What a nanobody needs to hold 30S ribosomal protein S23

Our target is the bacterial 30S ribosomal protein S23: MYTDFTQMPVWKKGMDIAVDVFFISNSLPRKEDYALTSQIRRSAESISANISEGFGRAETKDKTMFYKFSRGYETKNHLIYGNLVRYFELEKTQIIIAQIERLIHELNKIIKTLESNLPPTSHP
Our starting nanobody, numbered sequentially along the chain: QVQLQESGGGLVQAGGSLRLSCAASGSSVSRYAVTWYRQAPGKQREWVATMNADGQIGYASSVEGRFTLSRDNAKNTVYLQMNSLKPEDTAVYYCNLGRGLVQYWGQGTQVTVSS

A model of the two together, with the target as the first chain:
């Protein structure tokens, strides 16, 4: 059992993704400062932020919602867009997206475990 | 030290609306995830809605489409707009601000929905 969210492998991976996004977005033109650059960096940092909030929550449904927030789908969307408009190199984009997909897989396992501890709905 | 004050509860007929407020002092509300919980007599506390610091919002299925969570950073206040209220919504509503392992709770505000 982890005593702090910084010990969680998913938190560490979320932080690594946010750092990689910071560096890939450094090459964006200044016209994107308040558009793609700010949006992708905010969404990437929120991955680890939501994991830390989920860790601190006592109630399972609340905890689950934060882990769902942390799956990084918005960051993946921004990376795909940035590659399609030729802002990002394909190989770097694919590496970061692969990290996001592994993170989503691990978070979905946590979510599934948490949801299996809830009473089932009574409706087949 | 963050302190929370809920307000806006009261008695309302079914189908009516209320807006709950959660005013924060001691720190900016924008630094925290905001959660509303409710507890009816004799029942366990139930999660209602959460807004993370980034503004993403999730609702319990029992309130989705009827309740709206919002934040006014200038007033340092979070709101829960409750529409189409049902007798089942009768409870004490609690505001919670969280950041990592630290959480702050308000005292609660009573909402009573008569049929």
């Amino acid at each position: 059992m982890y005593t702090d969210f910084t010990q969680m492998p998913v938190w560490k991976k979320g932080m690594d993704i946010a750092v990689d996004v910071f560096f890939i977005s450094n090459s964006l033109p200044r016209k994107e400062d308040y558009a793609l650059t700010s949006q992708i960096r905010r969404s990437a940092e929120s991955i680890s932020a939501n994991i830390s909030e989920g860790f601190g929550r006592a109630e399972t449904k609340d905890k689950t919602m934060f882990y769902k927030f942390s799956r990084g789908y918005e960051t993946k969307n921004h990376l795909i867009y940035g590659n399609l408009v030729r802002y990002f190199e394909l190989e770097k984009t694919q590496i970061i997206i692969a990290q996001i997909e592994r993170l989503i897989h691990e978070l979905n396992k946590i979510i599934k475990t948490l949801e299996s501890n809830l009473p089932p709905t009574s409706h087949p | 030290q963050v302190q929370l004050q809920e307000s806006g509860g009261g008695l309302v007929q079914a189908g009516g609306s209320l807006r709950l407020s959660c005013a924060a002092s001691g720190s900016s509300v924008s630094r925290y995830a905001v959660t509303w919980y409710r507890q009816a007599p004799g029942k366990q506390r139930e999660w209602v809605a959460t807004m993370n610091a980034d503004g993403q919002i999730g609702y319990a299925s029992s309130v989705e489409g009827r309740f709206t969570l919002s934040r006014d950073n200038a007033k340092n206040t979070v709101y829960l707009q409750m529409n189409s209220l049902k007798p089942e919504d009768t409870a004490v509503y609690y505001c919670n601000l969280g950041r990592g392992l630290v959480q702050y709770w308000g005292q609660g505000t009573q909402v009573t929905v008569s049929s």
Everything here, the structures and the binding outcomes alike, is computed from modelled complexes, and none of it has been measured.

The first round makes one swap, G98N, in CDR3. In the starting design, G98 lies lightly against the target's E53 and R57, with no side chain of its own. The swap brings a large predicted loss, so G98 stays. The model can't settle on a reliable placement for N98. Probably there is little spare room beside E53 and R57, and even a modest side chain is too much.

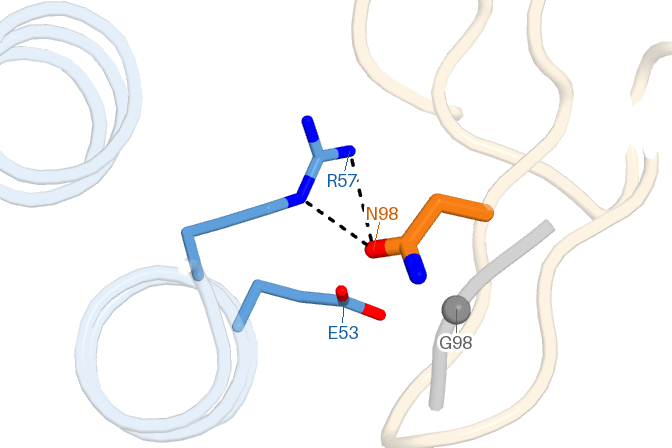
G98N beside the target's E53 and R57, with the old side chain in gray, the new one in orange and the target's residues in blue. The close-ups each come from a single predicted structure, whose polar contacts are dashed; the description keeps to bonds found in a majority of the models.

Next we go to CDR1 for T35F. T35 is a small residue that hydrogen-bonds to the target's R57. This variant ranks far worse than the baseline, which remains the starting design. Again the modelled placement is unreliable, so we have no trustworthy new contacts to read. The likely problem is that phenylalanine is much bulkier than threonine and has no hydroxyl to offer R57.

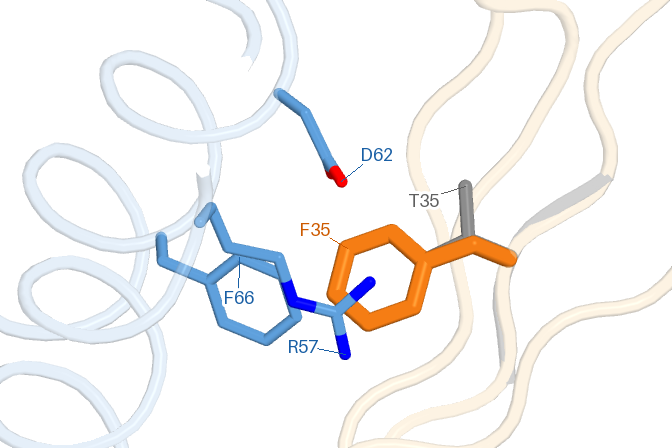
T35F laid onto the earlier design's pose, near the target's R57, D62 and F66.

The third round returns to CDR3 with R99T. R99 has only slight contact with the target's E53, despite the opposite charges. The predicted effect is close to nil, and the baseline is unchanged. In the model, T99 makes a hydrogen bond to E53 through its backbone. That suggests the long, charged arginine side chain contributes little here, since a short one does about as well.

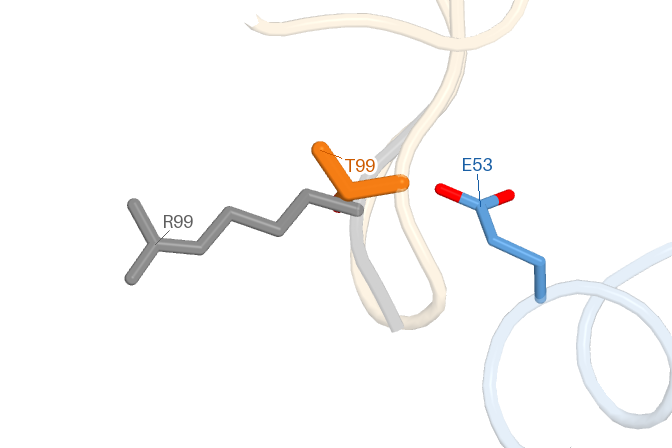
R99T next to the target's E53.

Now CDR2, and the swap D54Y. D54 sits against the target's R42 and forms a salt bridge with it. Predicted affinity increases, and Y54 joins the baseline. The tyrosine lies across R42, S46 and A49. Nearby, A53 gains a backbone hydrogen bond to R42, and Q56 gains hydrogen bonds to N50 and to the backbone of F69, while N96 loses its bond to R57. A plausible reading is that a broad aromatic ring covers more of this helix than a short acid can, which outweighs the lost salt bridge.

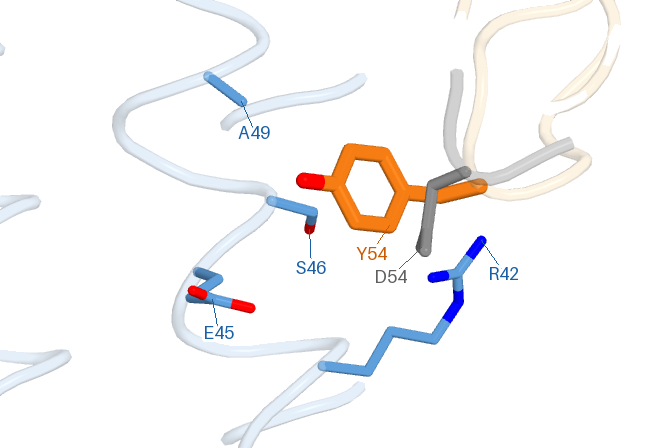
D54Y over the target's R42, E45, S46 and A49.

With Y54 in place, we try Q56R, also in CDR2. Q56 now hydrogen-bonds to the target's N50 and to the backbone of F69, and rests against the F69 ring. The swap is predicted to bind more weakly, so Q56 is kept. R56 still leans on F69, but both hydrogen bonds are gone. Arginine is longer than glutamine, and the extra length probably suits this spot poorly.

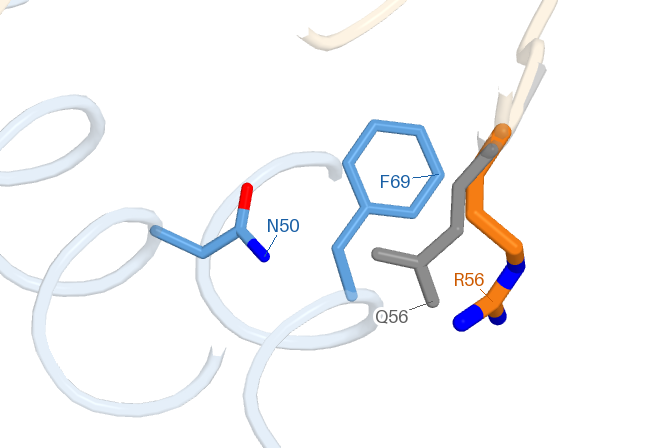
Q56R near the target's N50 and F69.

The next round keeps to position 56 but makes two swaps at once: Q56Y, and Q103L in CDR3. Q56 has the contacts just described, while Q103 only grazes the target's G56 and R57. The pair ranks worse, and neither swap is carried forward. Y56 keeps its hold on F69 and picks up a hydrogen bond to E74, and L103 lies against R57. A33 and N96 gain contacts too, so the contacts don't explain the loss. Tyrosine, like arginine, is larger than glutamine, but we can't separate its effect from that of L103.

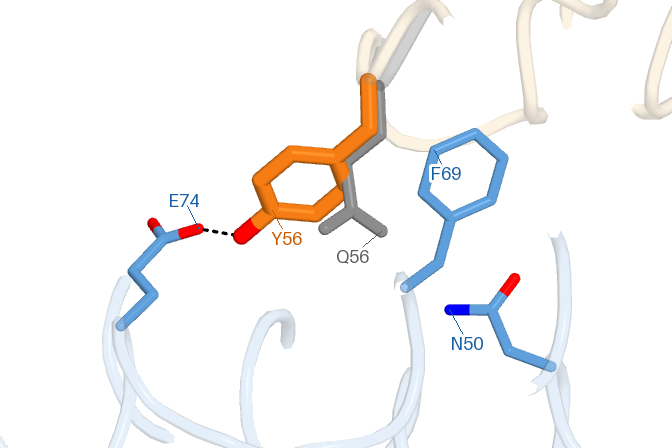
Q56Y with the target's N50, F69 and E74.

Another pair follows: Q56E, with L101R in CDR3. L101 makes only faint contact with the target's G56. This time the predicted change is negligible, and the baseline stands. E56 rests on F69 without either of glutamine's hydrogen bonds, and R101 reaches only lightly toward T3 and D4. Glutamate is about the size of glutamine, which may be why it is tolerated better than arginine. It also hints that those two hydrogen bonds matter less than they appear to, though R101 could be masking a cost.

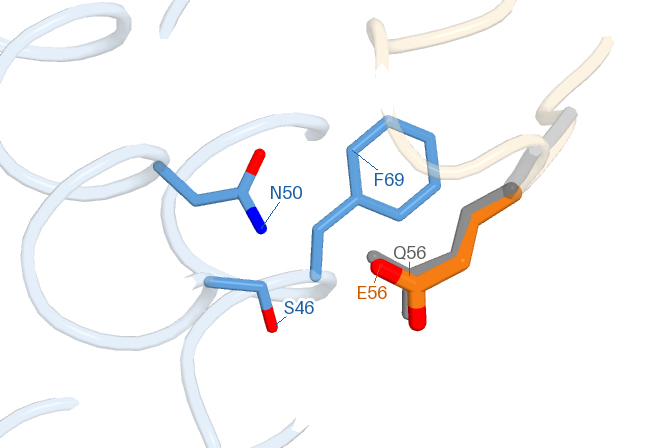
Q56E near the target's S46, N50 and F69.

Here we replace two glycines, with G58I in CDR2 and G98Q in CDR3. G58 lightly meets the target's M65 and F69, and G98 is the residue beside E53 and R57 from our first round. The predicted loss is large, and both glycines stay. Neither new side chain can be placed with any confidence. Crowding is the likely cause, and G98Q fits what we saw with G98N, but the share owed to G58I is unknown.

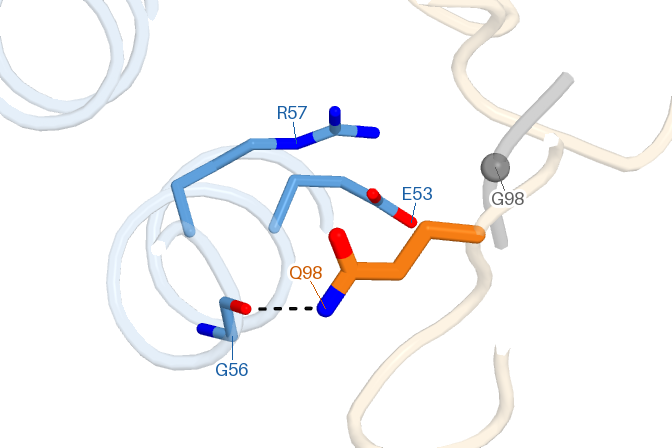
G98Q beside the target's E53, G56 and R57.

I57K is a single swap in CDR2, where I57 has just a light touch on the target's F69. It ranks about level with the baseline, which we leave alone. K57 makes the same light contact. This position seems to sit at the margin of the interface, where even a change from greasy to charged has little to act on.

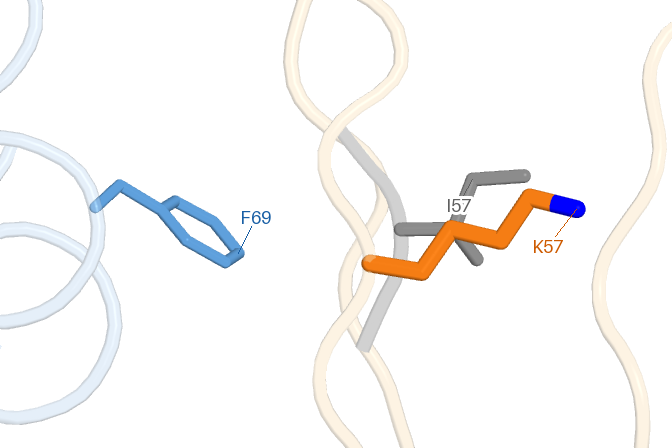
I57K near the target's F69.

We stay in CDR2 for N52V, paired with N96D in CDR3. N52 hydrogen-bonds to the target's N50 and rests on F69, while N96 lies loosely by R57. The predicted effect is strongly negative, and both asparagines remain. The model offers no dependable view of either new residue. Valine can't hydrogen-bond to N50 through its side chain, which may hurt, but the two swaps can't be told apart here.

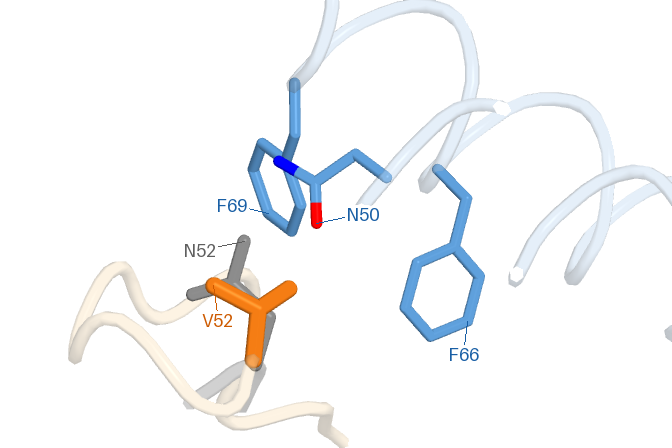
N52V near the target's N50, F66 and F69.

N52L then tests the same position alone, starting from the same contacts with the target's N50 and F69. Predicted affinity drops sharply, and N52 holds its place. Once more the new side chain has no trustworthy position. Since leucine arrives without a partner swap, this loss does belong to position 52. A greasy side chain seems a poor match for a spot next to the polar N50.

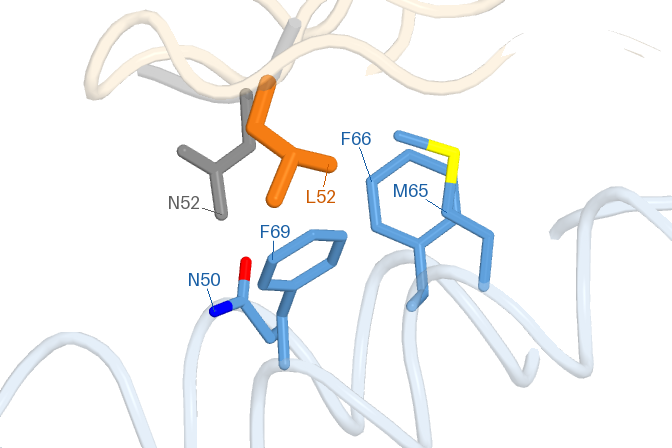
N52L near the target's N50, M65, F66 and F69.

Two CDR3 swaps come together next: N96L and G100A. N96 still sits loosely by the target's R57, and G100 makes a backbone hydrogen bond to E53. The pair is predicted to bind more tightly, and L96 and A100 enter the baseline. A100 keeps the backbone bond to E53, L96 touches R57 as lightly as before, and A33 now rests against E53. These are small changes, and they don't show which swap helps. Alanine's methyl may add a little greasy contact.

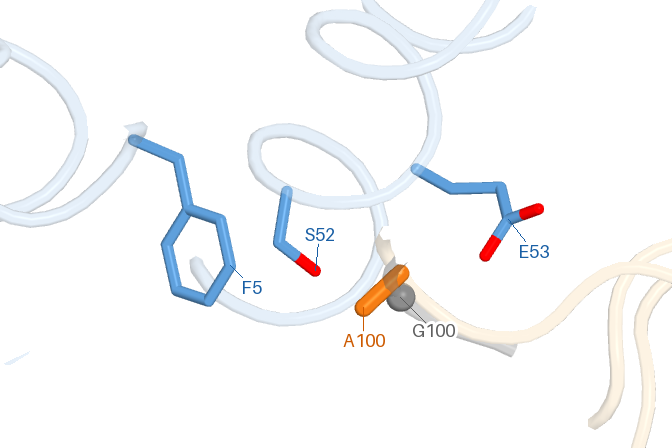
G100A near the target's F5, S52 and E53.

The following round combines N52S in CDR2 with L101S in CDR3. N52 has its hydrogen bond to the target's N50 and its contact with F69, and L101 rests against F55. This double change ranks better, so S52 and S101 are carried forward. S52 keeps F69 but gives up the bond to N50, S101 has no steady contact, and T50 now reaches F69. The N50 bond therefore looks dispensable. Serine is small and still polar, which may be what position 52 needs, though S101 may share the credit.

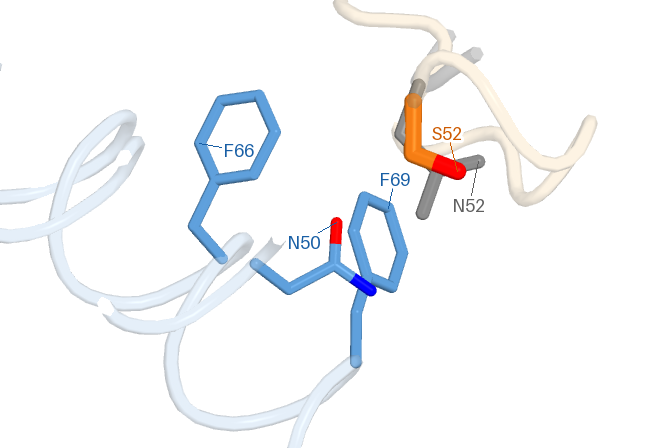
N52S near the target's N50, F66 and F69.

From this baseline we try L96E, a single swap in CDR3, where L96 has its light contact with the target's R57. The result is a large predicted loss, and L96 stays. Yet E96 forms a salt bridge with R57, just what opposite charges should do. Elsewhere, T50 loses F69, R99 loses its backbone bond to E53, and Q103 loses its bond to the backbone of G56. The new charge also lies in the neighborhood of the acidic E53, which may disturb the rest of the loop.

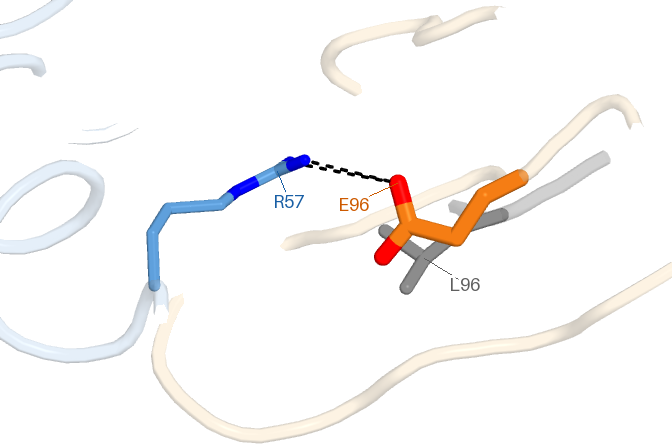
L96E beside the target's R57.

Next come T35I in CDR1 and S52A in CDR2. T35 hydrogen-bonds to the target's R57, and S52 rests on F69. Together they rank far worse, and the baseline keeps T35 and S52. I35 settles against D62 and F66, and A52 still meets F69, but Q56 loses its hydrogen bonds to N50 and F69, and W47 loses E59. Both swaps replace a hydroxyl with a purely greasy side chain, a likely handicap, though the blame can't be divided.

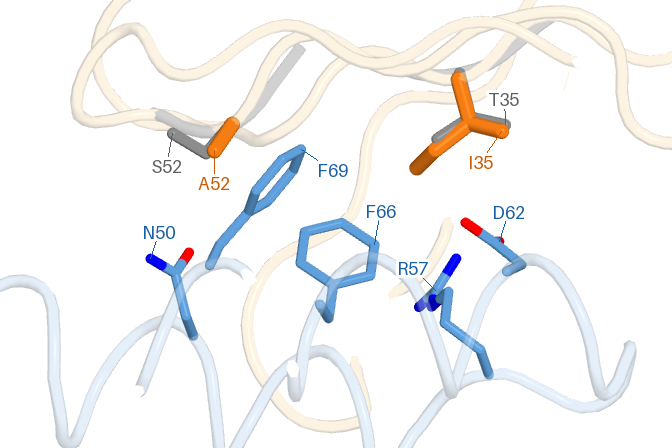
S52A and T35I near the target's N50, R57, D62, F66 and F69.

One more pair: Y54K in CDR2 and L96Q in CDR3. Y54 covers the target's R42, S46 and A49, and L96 lies lightly by R57. The predicted effect is heavily negative, and neither swap is kept. K54 reaches R42, S43 and S46 and forms a salt bridge with E74, while Q96 hydrogen-bonds to R57. Against that, W47 loses E59 and T50 loses F69. Lysine has no ring to lay over the helix and shares R42's positive charge, a plausible drawback, but Q96 may be at fault as well.

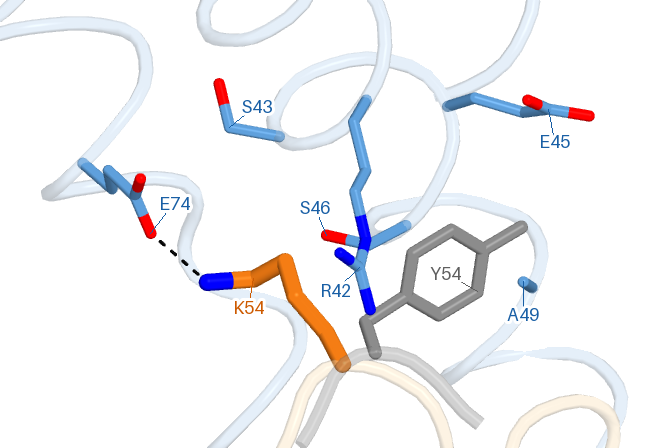
Y54K near the target's R42, S43, E45, S46, A49 and E74.

The best design overall is therefore the baseline carrying D54Y, N96L, G100A, N52S and L101S, and it ranks far better than the start: QVQLQESGGGLVQAGGSLRLSCAASGSSVSRYAVTWYRQAPGKQREWVATMSAYGQIGYASSVEGRFTLSRDNAKNTVYLQMNSLKPEDTAVYYCLLGRASVQYWGQGTQVTVSS

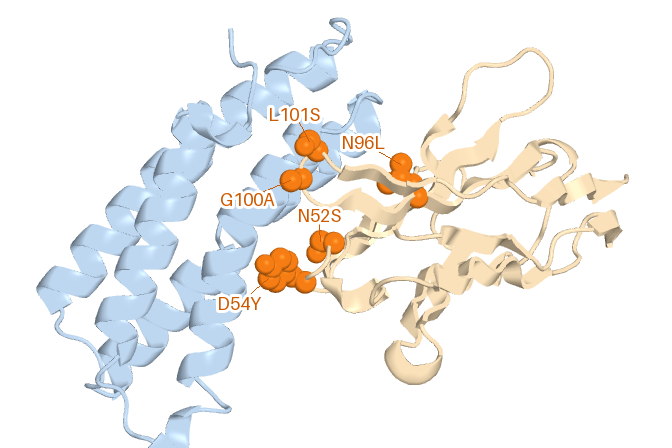
The whole final complex, with the target in pale blue, the binder in pale orange and the side chains that differ from the start as orange spheres.

So what does this target want from a binder? The predictions favor a broad aromatic at position 54, lying over the target's R42, S46 and A49. They favor something small and polar at 52, against F69, and count against greasy replacements there, with leucine the clearest case. Position 35 keeps its threonine, which bonds to R57; phenylalanine fails alone, and isoleucine fails in company. Position 98 should stay glycine, since both larger residues tried there coincide with large losses. At 56, glutamine is the safe choice: arginine costs affinity in the model, while glutamate looks neutral in a pair.

In CDR3, keep the backbone bonds to E53 from positions 99 and 100. The side chain at 99 seems free to vary, and alanine is accepted at 100. At 96, leucine is favored as part of a pair, and glutamate is clearly disfavored even with its salt bridge to R57. W47 and Y37, never changed here, hold the patch around E59 and D62, so they are sensible to leave alone. The broader lesson is that one new polar contact doesn't guarantee a better prediction: what happens to the rest of the interface counts too.